The target is an immunity protein from a contact-dependent growth inhibition system of Streptomyces, possibly a single domain of it.

Target sequence: MTRSPNRDRCLEELERDCWPVPPADATRLVATAHALRRRPIGELTAEDMRLLIGQDIALPYLLPLALKVLRDNPMAEGDMLRG

The binder is an antibody Fv, and its starting sequences are: VH: QVQLQQSGSELVRPGASVKLSCKASGYTFTLHPIHWVKQRPGQGLEWIGTIEPYNGKTYYDEKFKNKATLTVDTSSSTAFMQLSSLTSEDSAVYFCTRRNVDVDLPISLDYWGQGTLVTVSA VL: QAVVTQESALTTSPGETVTLTCRSSTGAVTTSNFANWVQEKPDHFFTGLIGDTKHRLPGVPARFSGSLIGHKAALTITGAQTEDESVYFCALFYGKLLVFGGGTKLTVL

This is the structural model for those sequences.
Amino acid sequence: MTRSPNRDRCLEELERDCWPVPPADATRLVATAHALRRRPIGELTAEDMRLLIGQDIALPYLLPLALKVLRDNPMAEGDMLRG
Amino acid sequence: QVQLQQSGSELVRPGASVKLSCKASGYTFTLHPIHWVKQRPGQGLEWIGTIEPYNGKTYYDEKFKNKATLTVDTSSSTAFMQLSSLTSEDSAVYFCTRRNVDVDLPISLDYWGQGTLVTVSA
Amino acid sequence: QAVVTQESALTTSPGETVTLTCRSSTGAVTTSNFANWVQEKPDHFFTGLIGDTKHRLPGVPARFSGSLIGHKAALTITGAQTEDESVYFCALFYGKLLVFGGGTKLTVL
């Protein structure tokens, strides 16, 4: 069975929503969110996902993934268990 | 086992409103978007819109954004579609379908409800 | 608004290979459209066949495969069977929006 390519995709690809380059004076939160949206989702850490979920970014893709991470390492998850 | 169970058929008058339901079971309802689809007799499928159950965000085809209103009740794992100002053009079978967004599976319309017949009759 | 176009009808015979296509009015279909193929069986019974361009959904027979051919999404049935006589819809995602093709009626004689 061929492995799904989704973990090699970034959120920008999955959402088909290319955000403009952030302004030079963007807050650290904004700049980080932009950068994380362009990283392969399989490389996102629990902390990265917490940041994105807290900002209501890409919830359909991140919530299932976050629950898998919590299932595998429940002691690490902080606020990811909102459901 | 994943199931989408839709409400029973509706016979309604022009100008009325109707609210259709789609009850999900066998998976975590809040995680996967629900799409609503229209099929008129002898016709193909039209996408109406999508709802993300976790946050209630909705997206509509332009043709339907003044016709359909999508909502969810997360406590009952149920998605709803209200159709307003009904006309004969709204007579159709309406389906809900789940978009799987689990990244270890294909992005897909993997489960479909059985459909709800709406008949608008004077 | 994007328009998704499919053959209205195709005829094949048992054991033959048939390919259904799905074209986008906006340009080439790519993996970013996450092409889906859905089968309508009698009595308005819909079931997913292919998601994300080429991936068979669980329980779908191996004779069904998805691909990109040229600028179109394609569903290939290798060794068609009489029970494959159905209507097949493709669906393409455009960001948050979804568009269905008009459906292809496949006849197996």
């Amino acid at each position: 069975m061929t492995r799904s390519p989704n973990r090699d995709r970034c959120l920008e690809e999955l959402e088909r929503d290319c955000w403009p380059v952030p302004p030079a004076d963007a807050t650290r939160l904004v700049a980080t969110a932009h950068a994380l949206r362009r990283r392969p989702i399989g490389e996102l850490t629990a902390e990265d996902m917490r940041l994105l979920i807290g900002q209501d970014i890409a919830l359909p893709y991140l919530l299932p993934l976050a629950l898998k991470v919590l299932r595998d390492n429940p002691m690490a998850e902080g606020d990811m268990l909102r459901g | 086992q994943v199931q989408l169970q839709q409400s029973g058929s509706e016979l309604v008058r022009p100008g009325a409103s109707v609210k259709l339901s789609c009850k999900a079971s066998g998976y975590t309802f809040t995680l996967h978007p629900i799409h609503w689809v229209k099929q008129r007799p002898g016709q193909g499928l039209e996408w109406i819109g999508t709802i993300e159950p976790y946050n209630g965000k909705t997206y509509y085809d332009e043709k339907f954004k003044n016709k359909a209103t999508l909502t969810v009740d997360t406590s009952s794992s149920t998605a709803f579609m209200q159709l307003s100002s009904l006309t004969s053009e709204d007579s159709a079978v309406y389906f809900c379908t789940r978009r799987n967004v689990d990244v270890d599976l294909p992005i897909s319309l993997d489960y479909w409800g059985q459909g709800t017949l709406v008949t608008v009759s004077a | 608004q994007a328009v998704v176009t499919q053959e209205s009808a195709l005829t094949t015979s048992p054991g033959e290979t048939v390919t259904l296509t799905c074209r986008s009015s906006t340009g080439a279909v790519t993996t970013s459209n996450f092409a889906n193929w859905v089968q309508e069986k009698p009595d308005h019974f819909f079931t997913g066949l292919i998601g994300d361009t080429k991936h068979r959904l669980p329980g779908v027979p191996a004779r069904f495969s998805g691909s990109l051919i040229g600028h179109k999404a394609a569903l290939t049935i290798t060794g068609a069977q009489t029970e494959d006589e159905s209507v097949y819809f493709c669906a393409l995602f455009y960001g948050k929006l979804l568009v269905f093709g008009g459906g292809t009626k496949l006849t197996v004689l």

The site combines an N-terminal stretch, including Asn6, Arg7, Arg9 and Arg16, with a largely hydrophobic helical surface around Leu59, Pro60, Tyr61 and Pro64, with Lys68 nearby. Binder residues are marked HC (heavy chain) or LC (light chain) and numbered sequentially along each chain, while unmarked residues belong to the target. All structures and outcomes here are model predictions, and experiments could show something different.

Each design is compared with its parent, the best design up to that point.

## Design 1

HC Pro33→Lys/HC Asp102→Gln is far inferior to the starting design by the score. In the parent, HC Pro33 in CDR-H1 only grazes Pro60, while HC Asp102 in CDR-H3 forms a salt bridge with Lys68. The variant has no reliable pose. Glutamine gives up the charge pairing and lysine may sit poorly beside a nonpolar proline, so either could be responsible.

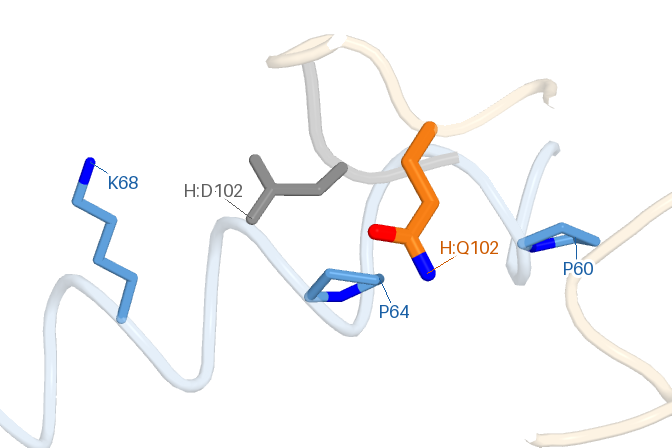
HC Asp102→Gln with Pro60, Pro64 and Lys68, showing the old side chain in gray, the new one in orange and target residues in blue. Throughout, dashed lines are the polar contacts of just the one model drawn; some don't hold up in repeat predictions, and the text doesn't count them.

## Design 2

HC Asp102→Trp/HC Val103→Ser/LC Phe34→Gln is expected to be a much weaker binder. In the parent, HC Val103 rests against Asn6 and Ile41, with backbone hydrogen bonds to Ser4 and Asn6, and LC Phe34 in CDR-L1 lies against Arg9 and Leu14. The variant cannot be placed with confidence, plausibly because both nonpolar side chains turn polar as the acid facing Lys68 disappears.

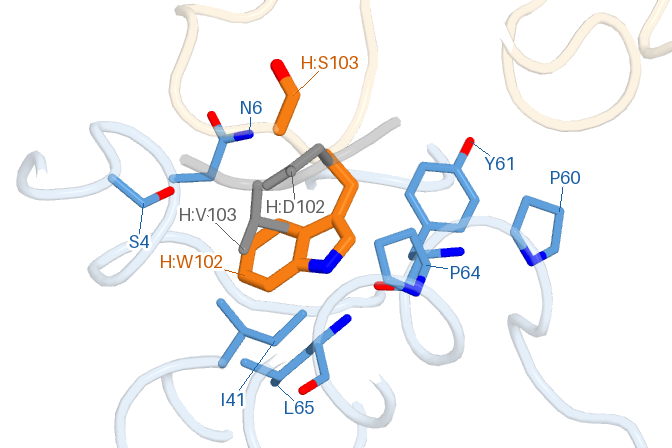
HC Asp102→Trp/HC Val103→Ser with target residues including Asn6, Ile41 and Tyr61.

## Design 3

With HC Leu31→Tyr/HC Asp102→Ser/LC Asp52→Asn, the design is greatly inferior by the score. HC Leu31 originally covers Leu63, Pro64 and Leu67, and LC Asp52 in CDR-L2 pairs with Arg9. No dependable pose emerges. Neutralizing the partners of both Lys68 and Arg9 is a likely cause, though the bulkier tyrosine may contribute.

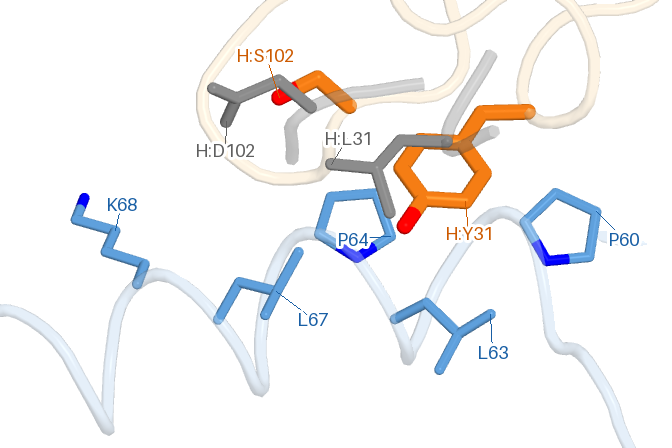
HC Leu31→Tyr/HC Asp102→Ser with Pro60, Leu63, Pro64, Leu67 and Lys68.

## Design 4

HC Pro33→Ile/LC Asn33→Lys is about level with the parent by the score. Isoleucine makes fuller contact with Pro60 than proline does, but the lysine brings a positive charge close to Arg16, which asparagine only brushes. LC Phe34 also gains Arg16, and HC Ile107 loses Tyr61. These effects may cancel, or each may be small. The parent is retained.

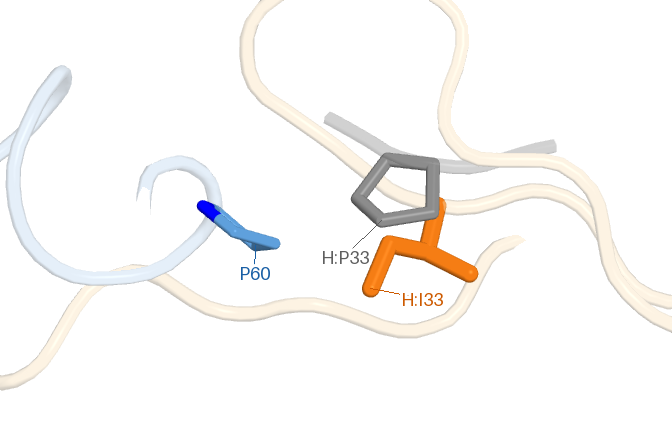
HC Pro33→Ile beside Pro60.

## Design 5

A much weaker binder is expected from HC Tyr54→Asp/HC Asp102→Gly. The CDR-H2 tyrosine lies on Leu59 and Leu63 in the parent, a surface ill suited to a small charged group. Glycine removes the partner of Lys68 and may loosen CDR-H3. The variant's pose is uncertain, so both explanations are inferences.

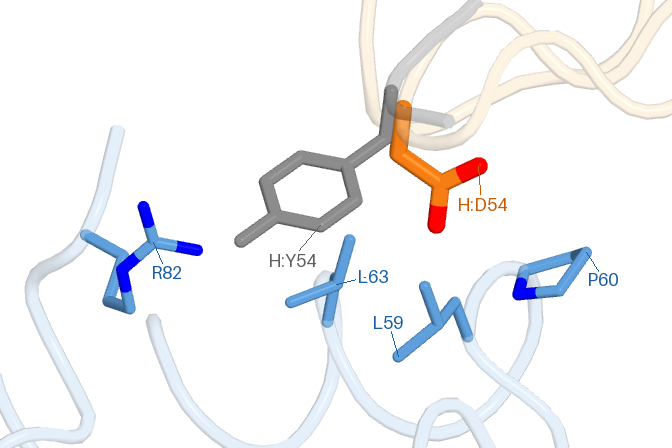
HC Tyr54→Asp laid onto the parent's pose, with Leu59, Pro60, Leu63 and Arg82.

## Design 6

HC Pro33→Val/HC Asn100→Arg is superior by the score and becomes the parent. Neither new side chain holds a steady contact with the target, and the old ones made little or none. Elsewhere, HC Asp102 gains a backbone hydrogen bond to Asn6 and LC Phe34 reaches Arg16, while HC Leu31 leaves Leu63 and Leu67 and HC Glu52 leaves Pro60. Direct contacts do not explain the gain, which may come from a shift in how the loops sit.

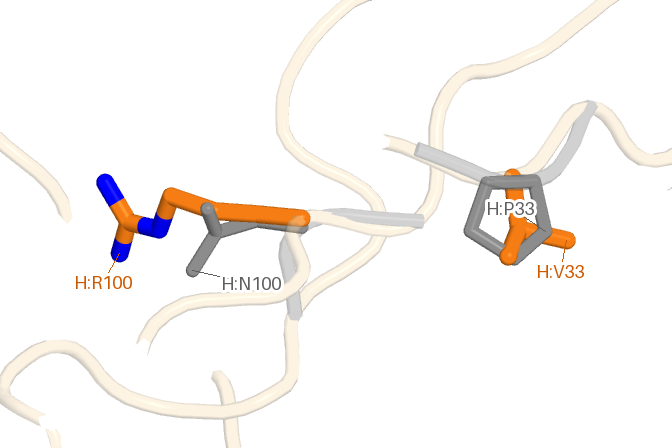
HC Pro33→Val/HC Asn100→Arg, with the old binder laid onto the new pose and no target residue close enough to draw.

## Design 7

LC Phe34→Tyr/LC His55→Lys is expected to be a weaker binder than its parent, design 6. Tyrosine keeps the ring against Arg9 and Arg16 and adds a hydrogen bond to the Glu13 backbone. Lysine trades the histidine's contact with Thr2 for a hydrogen bond to the Arg3 backbone. The contacts give no clear reason for the decline, although burying polar groups has a cost and the lysine adds positive charge near an arginine-rich stretch.

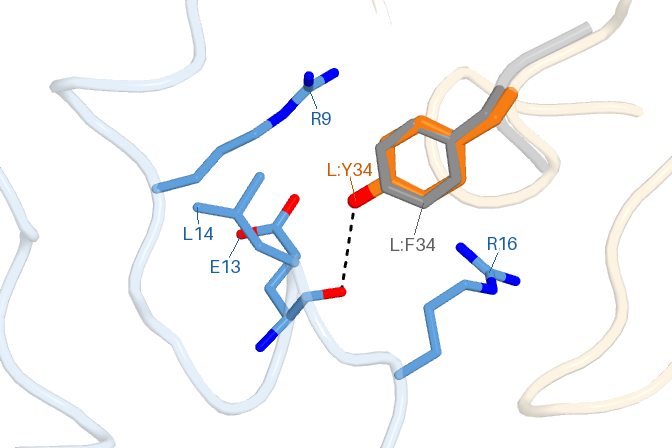
LC Phe34→Tyr with Arg9, Glu13, Leu14 and Arg16.

## Design 8

By the score, HC Tyr54→Ile/HC Asp102→Gln is far inferior. In this parent the tyrosine covers Leu59 and Pro60, and the aspartate engages Lys68 through its side chain and Asn6 through its backbone. The variant finds no convincing pose. Isoleucine is hydrophobic but may not match a flat ring, and the missing acid could equally account for the result.

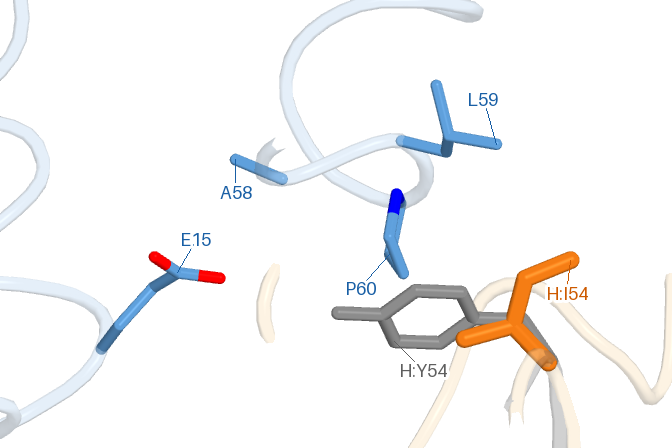
HC Tyr54→Ile laid onto the parent's pose, with Glu15, Ala58, Leu59 and Pro60.

## Design 9

HC Tyr54→Phe/LC Lys54→Ser/LC Phe93→His leaves predicted binding essentially unchanged, and design 6 stays the parent. Phenylalanine covers Leu59 and Pro60 as tyrosine does, suggesting that the hydroxyl is dispensable. Serine gives up only a marginal contact with Thr2. In CDR-L3, histidine keeps the ring contact with Arg16 and adds a hydrogen bond to it, with no net benefit to the design.

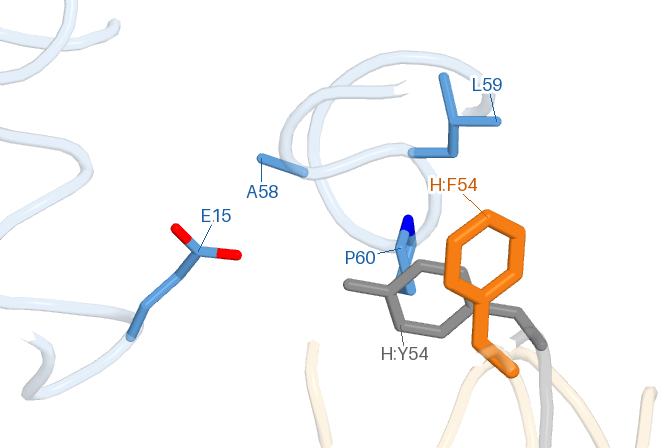
HC Tyr54→Phe with Glu15, Ala58, Leu59 and Pro60.

## Design 10

The pair HC Tyr54→Lys/HC Val103→Ile is expected to make a far weaker binder. Lysine replaces the ring on Leu59 and Pro60 with a flexible, charged chain. HC Val103 now sits against Tyr61 and Leu65, where even one more carbon might crowd it. With no trustworthy pose for the variant, neither idea can be checked.

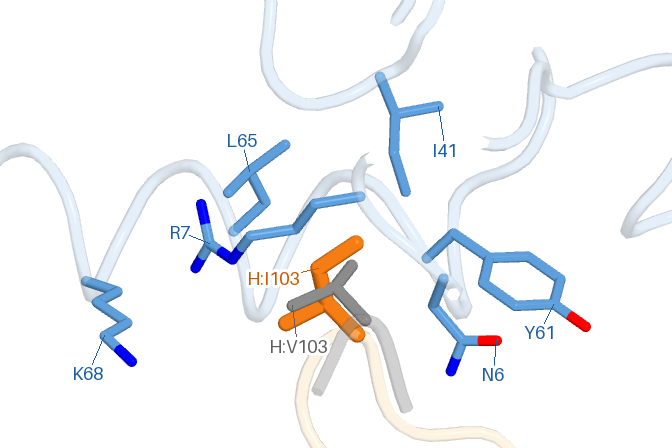
HC Val103→Ile with target residues including Ile41, Tyr61, Leu65 and Lys68.

## Design 11

HC Val103→Lys/LC Thr31→Gln proves markedly inferior by the score. The lysine loses the valine's contacts with Tyr61 and Leu65, instead touching Ile41 and making a backbone hydrogen bond to Asn6. Glutamine turns a glancing contact with Arg9 into a backbone hydrogen bond.

New contacts form with Ser4 and Pro5, but LC His55 leaves Thr2 and HC Asp104 loses its salt bridges to Arg7 and Lys68. A positive charge so near those basic residues plausibly displaces CDR-H3.

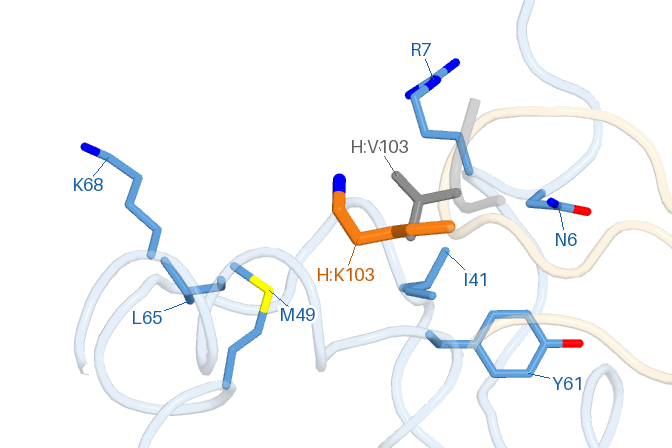
HC Val103→Lys with target residues including Arg7, Ile41, Tyr61, Leu65 and Lys68.

## Design 12

HC Asp102→Gln/LC Asp52→His/LC Gly95→Gln is predicted to be a much weaker binder. The acids that pair with Lys68 and Arg9 both go, as in design 3. LC Gly95 makes a backbone hydrogen bond to Arg16 in the parent, and adding a side chain could disturb that geometry. The model cannot settle on a pose.

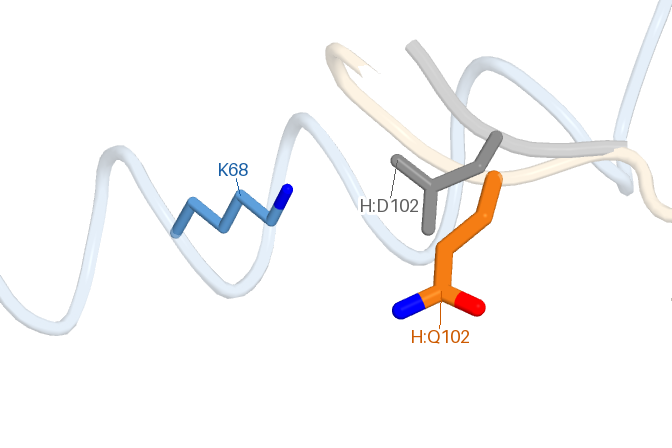
HC Asp102→Gln laid onto the parent's pose, with Lys68.

## Design 13

The score puts HC Leu31→Ile/HC Tyr54→Lys/LC Phe34→Glu far below the parent. All three original side chains provide packing: the leucine on Pro60 and Pro64, the tyrosine on Leu59 and Pro60, and the phenylalanine on Arg9 and Arg16. Glutamate could in principle pair with those arginines, but no reliable pose results. Losing both aromatic rings may outweigh any such attraction.

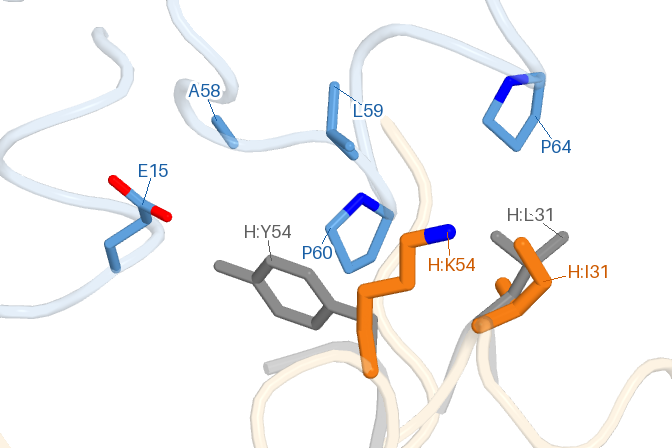
HC Leu31→Ile/HC Tyr54→Lys laid onto the parent's pose, with target residues including Leu59, Pro60 and Pro64.

## Design 14

HC Val33→Pro/HC Arg99→Glu/LC Thr31→Lys is expected to be a much stronger binder and replaces design 6 as the parent. HC Arg99 in CDR-H3 holds a positive charge close to Arg16, and glutamate converts that repulsion into a salt bridge. HC Val103 also extends its contacts to Ile41 and Lys68.

The restored proline makes no lasting target contact, and the lysine, like the threonine before it, only skims Arg9. The charge reversal is therefore the likeliest source of the gain, though it is not tested alone.

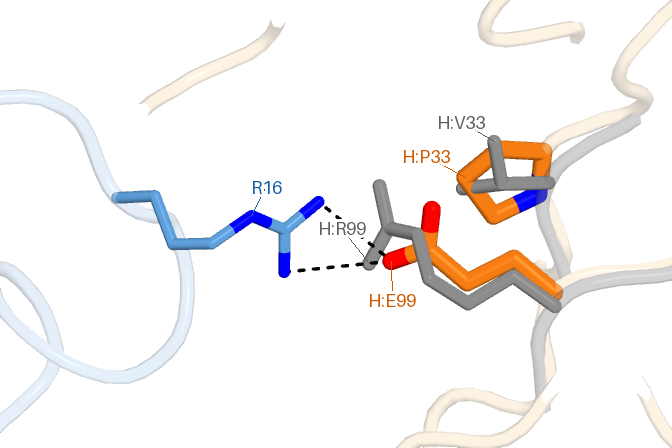
HC Arg99→Glu/HC Val33→Pro, with Arg16.

## Design 15

Against design 14, HC Tyr54→Phe/LC Asp52→Phe is far inferior by the score. HC Phe54 preserves the contacts with Leu59 and Pro60. LC Phe52 lies against Pro5 and Arg9 but cannot form the salt bridge, and LC Phe34 loses Arg9 as well. HC Val103 and HC Asp104 pick up contacts with Ser4. Since design 9 tolerates the HC substitution, the lost LC acid is the more probable cause.

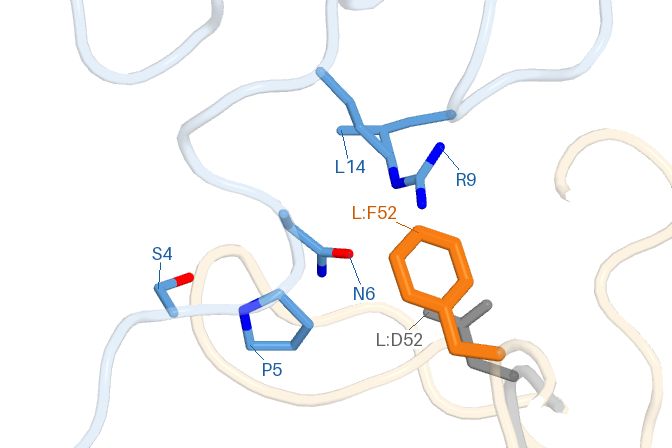
LC Asp52→Phe with Ser4, Pro5, Asn6, Arg9 and Leu14.

## Design 16

HC Tyr54→Phe/LC Leu57→Ala/LC Phe93→His is expected to bind about as well as the parent, which is kept. The new rings retain the old contacts, HC Phe54 with Leu59 and Pro60 and LC His93 with Arg16, this time without a hydrogen bond. LC position 57 stays off the target. Tolerance of HC Phe54 on this parent further implicates LC Asp52→Phe in design 15.

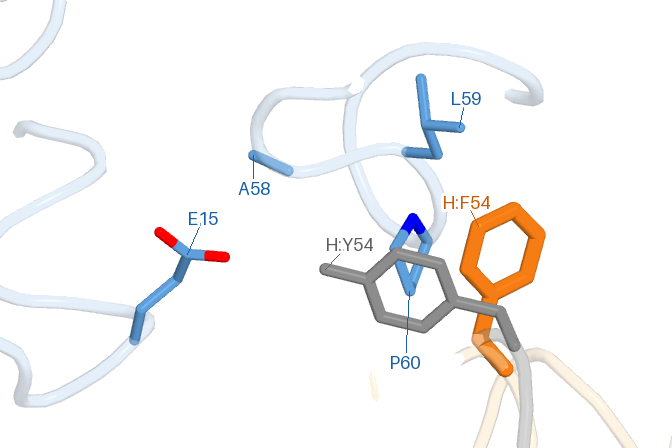
HC Tyr54→Phe shown with Glu15, Ala58, Leu59 and Pro60.

## Design 17

For HC Asp102→Gln/LC Phe93→Gln, the prediction is a far weaker binder. HC Gln102 keeps the backbone hydrogen bond to Asn6 but loses the salt bridge to Lys68. LC Gln93 still lies against Arg16 and adds a hydrogen bond to it.

CDR-H3 gains contacts with Ser4, Pro5 and Asn6, while HC Val101 loses Pro60, HC Val103 loses Lys68 and HC Asp104 loses its salt bridge to Arg7. This suggests that HC Asp102 helps anchor the loop, although the LC substitution may share in the decline.

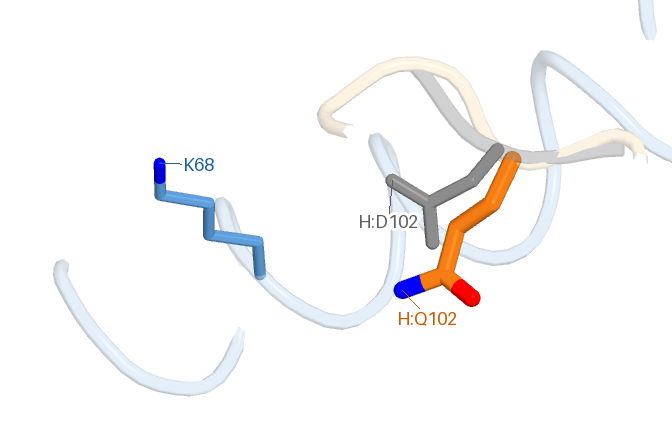
HC Asp102→Gln beside Lys68.

## The resulting antibody

Design 14 is the best overall, far superior to the start by the score and with a confidently predicted interface. Its net substitutions are HC Arg99→Glu/HC Asn100→Arg/LC Thr31→Lys.

Final sequences: VH: QVQLQQSGSELVRPGASVKLSCKASGYTFTLHPIHWVKQRPGQGLEWIGTIEPYNGKTYYDEKFKNKATLTVDTSSSTAFMQLSSLTSEDSAVYFCTRERVDVDLPISLDYWGQGTLVTVSA VL: QAVVTQESALTTSPGETVTLTCRSSTGAVTKSNFANWVQEKPDHFFTGLIGDTKHRLPGVPARFSGSLIGHKAALTITGAQTEDESVYFCALFYGKLLVFGGGTKLTVL

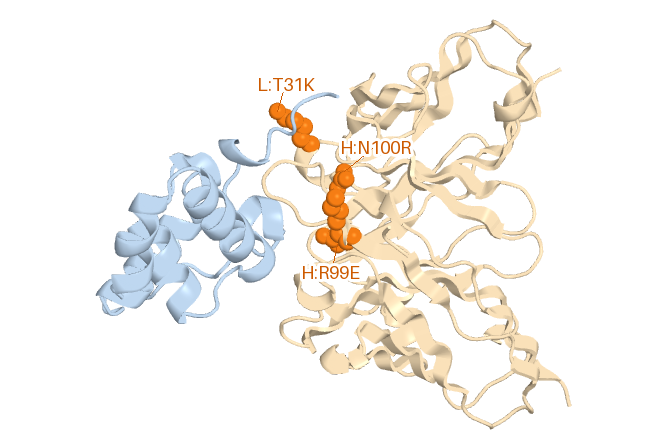
The whole final complex, with the target in pale blue, the binder in pale orange and side chains that differ from the start as orange spheres.

## What this target wants

The predictions favor acids facing the target's basic residues: HC Glu99 for Arg16, HC Asp102 for Lys68, HC Asp104 for Arg7 and Lys68, and LC Asp52 for Arg9. Every design replacing HC Asp102 or LC Asp52 fares far worse, although always with other substitutions present. HC Asp104 is never varied, so its role is inferred from its contacts.

Between the acids, the favored CDR-H3 has compact nonpolar side chains, with HC Val101 on Pro60 and Tyr61, and HC Val103 against Ile41, Tyr61, Leu65 and Lys68. No design that replaces HC Val103 holds up. HC Leu31 also touches Pro60, and HC position 54 appears to need a ring, tyrosine or phenylalanine, over Leu59 and Pro60. Phenylalanine is preferred at LC position 34, against Arg9 and Arg16, while LC position 93 accepts phenylalanine or histidine. Backbone hydrogen bonds from HC Asp102 and HC Leu105 to Asn6 and from LC Gly95 to Arg16, plus a bond from LC Lys96 to the Glu15 backbone, complete the interface.

The predictions argue against neutralizing the acids, putting charges on the hydrophobic surface, or pointing a basic side chain directly at Arg16. Positive charge with little or no target contact, as at HC Arg100 and LC Lys31, appears tolerated. New hydrogen bonds and extra contacts around Ser4 and Pro5 do not rescue any design that loses a salt bridge.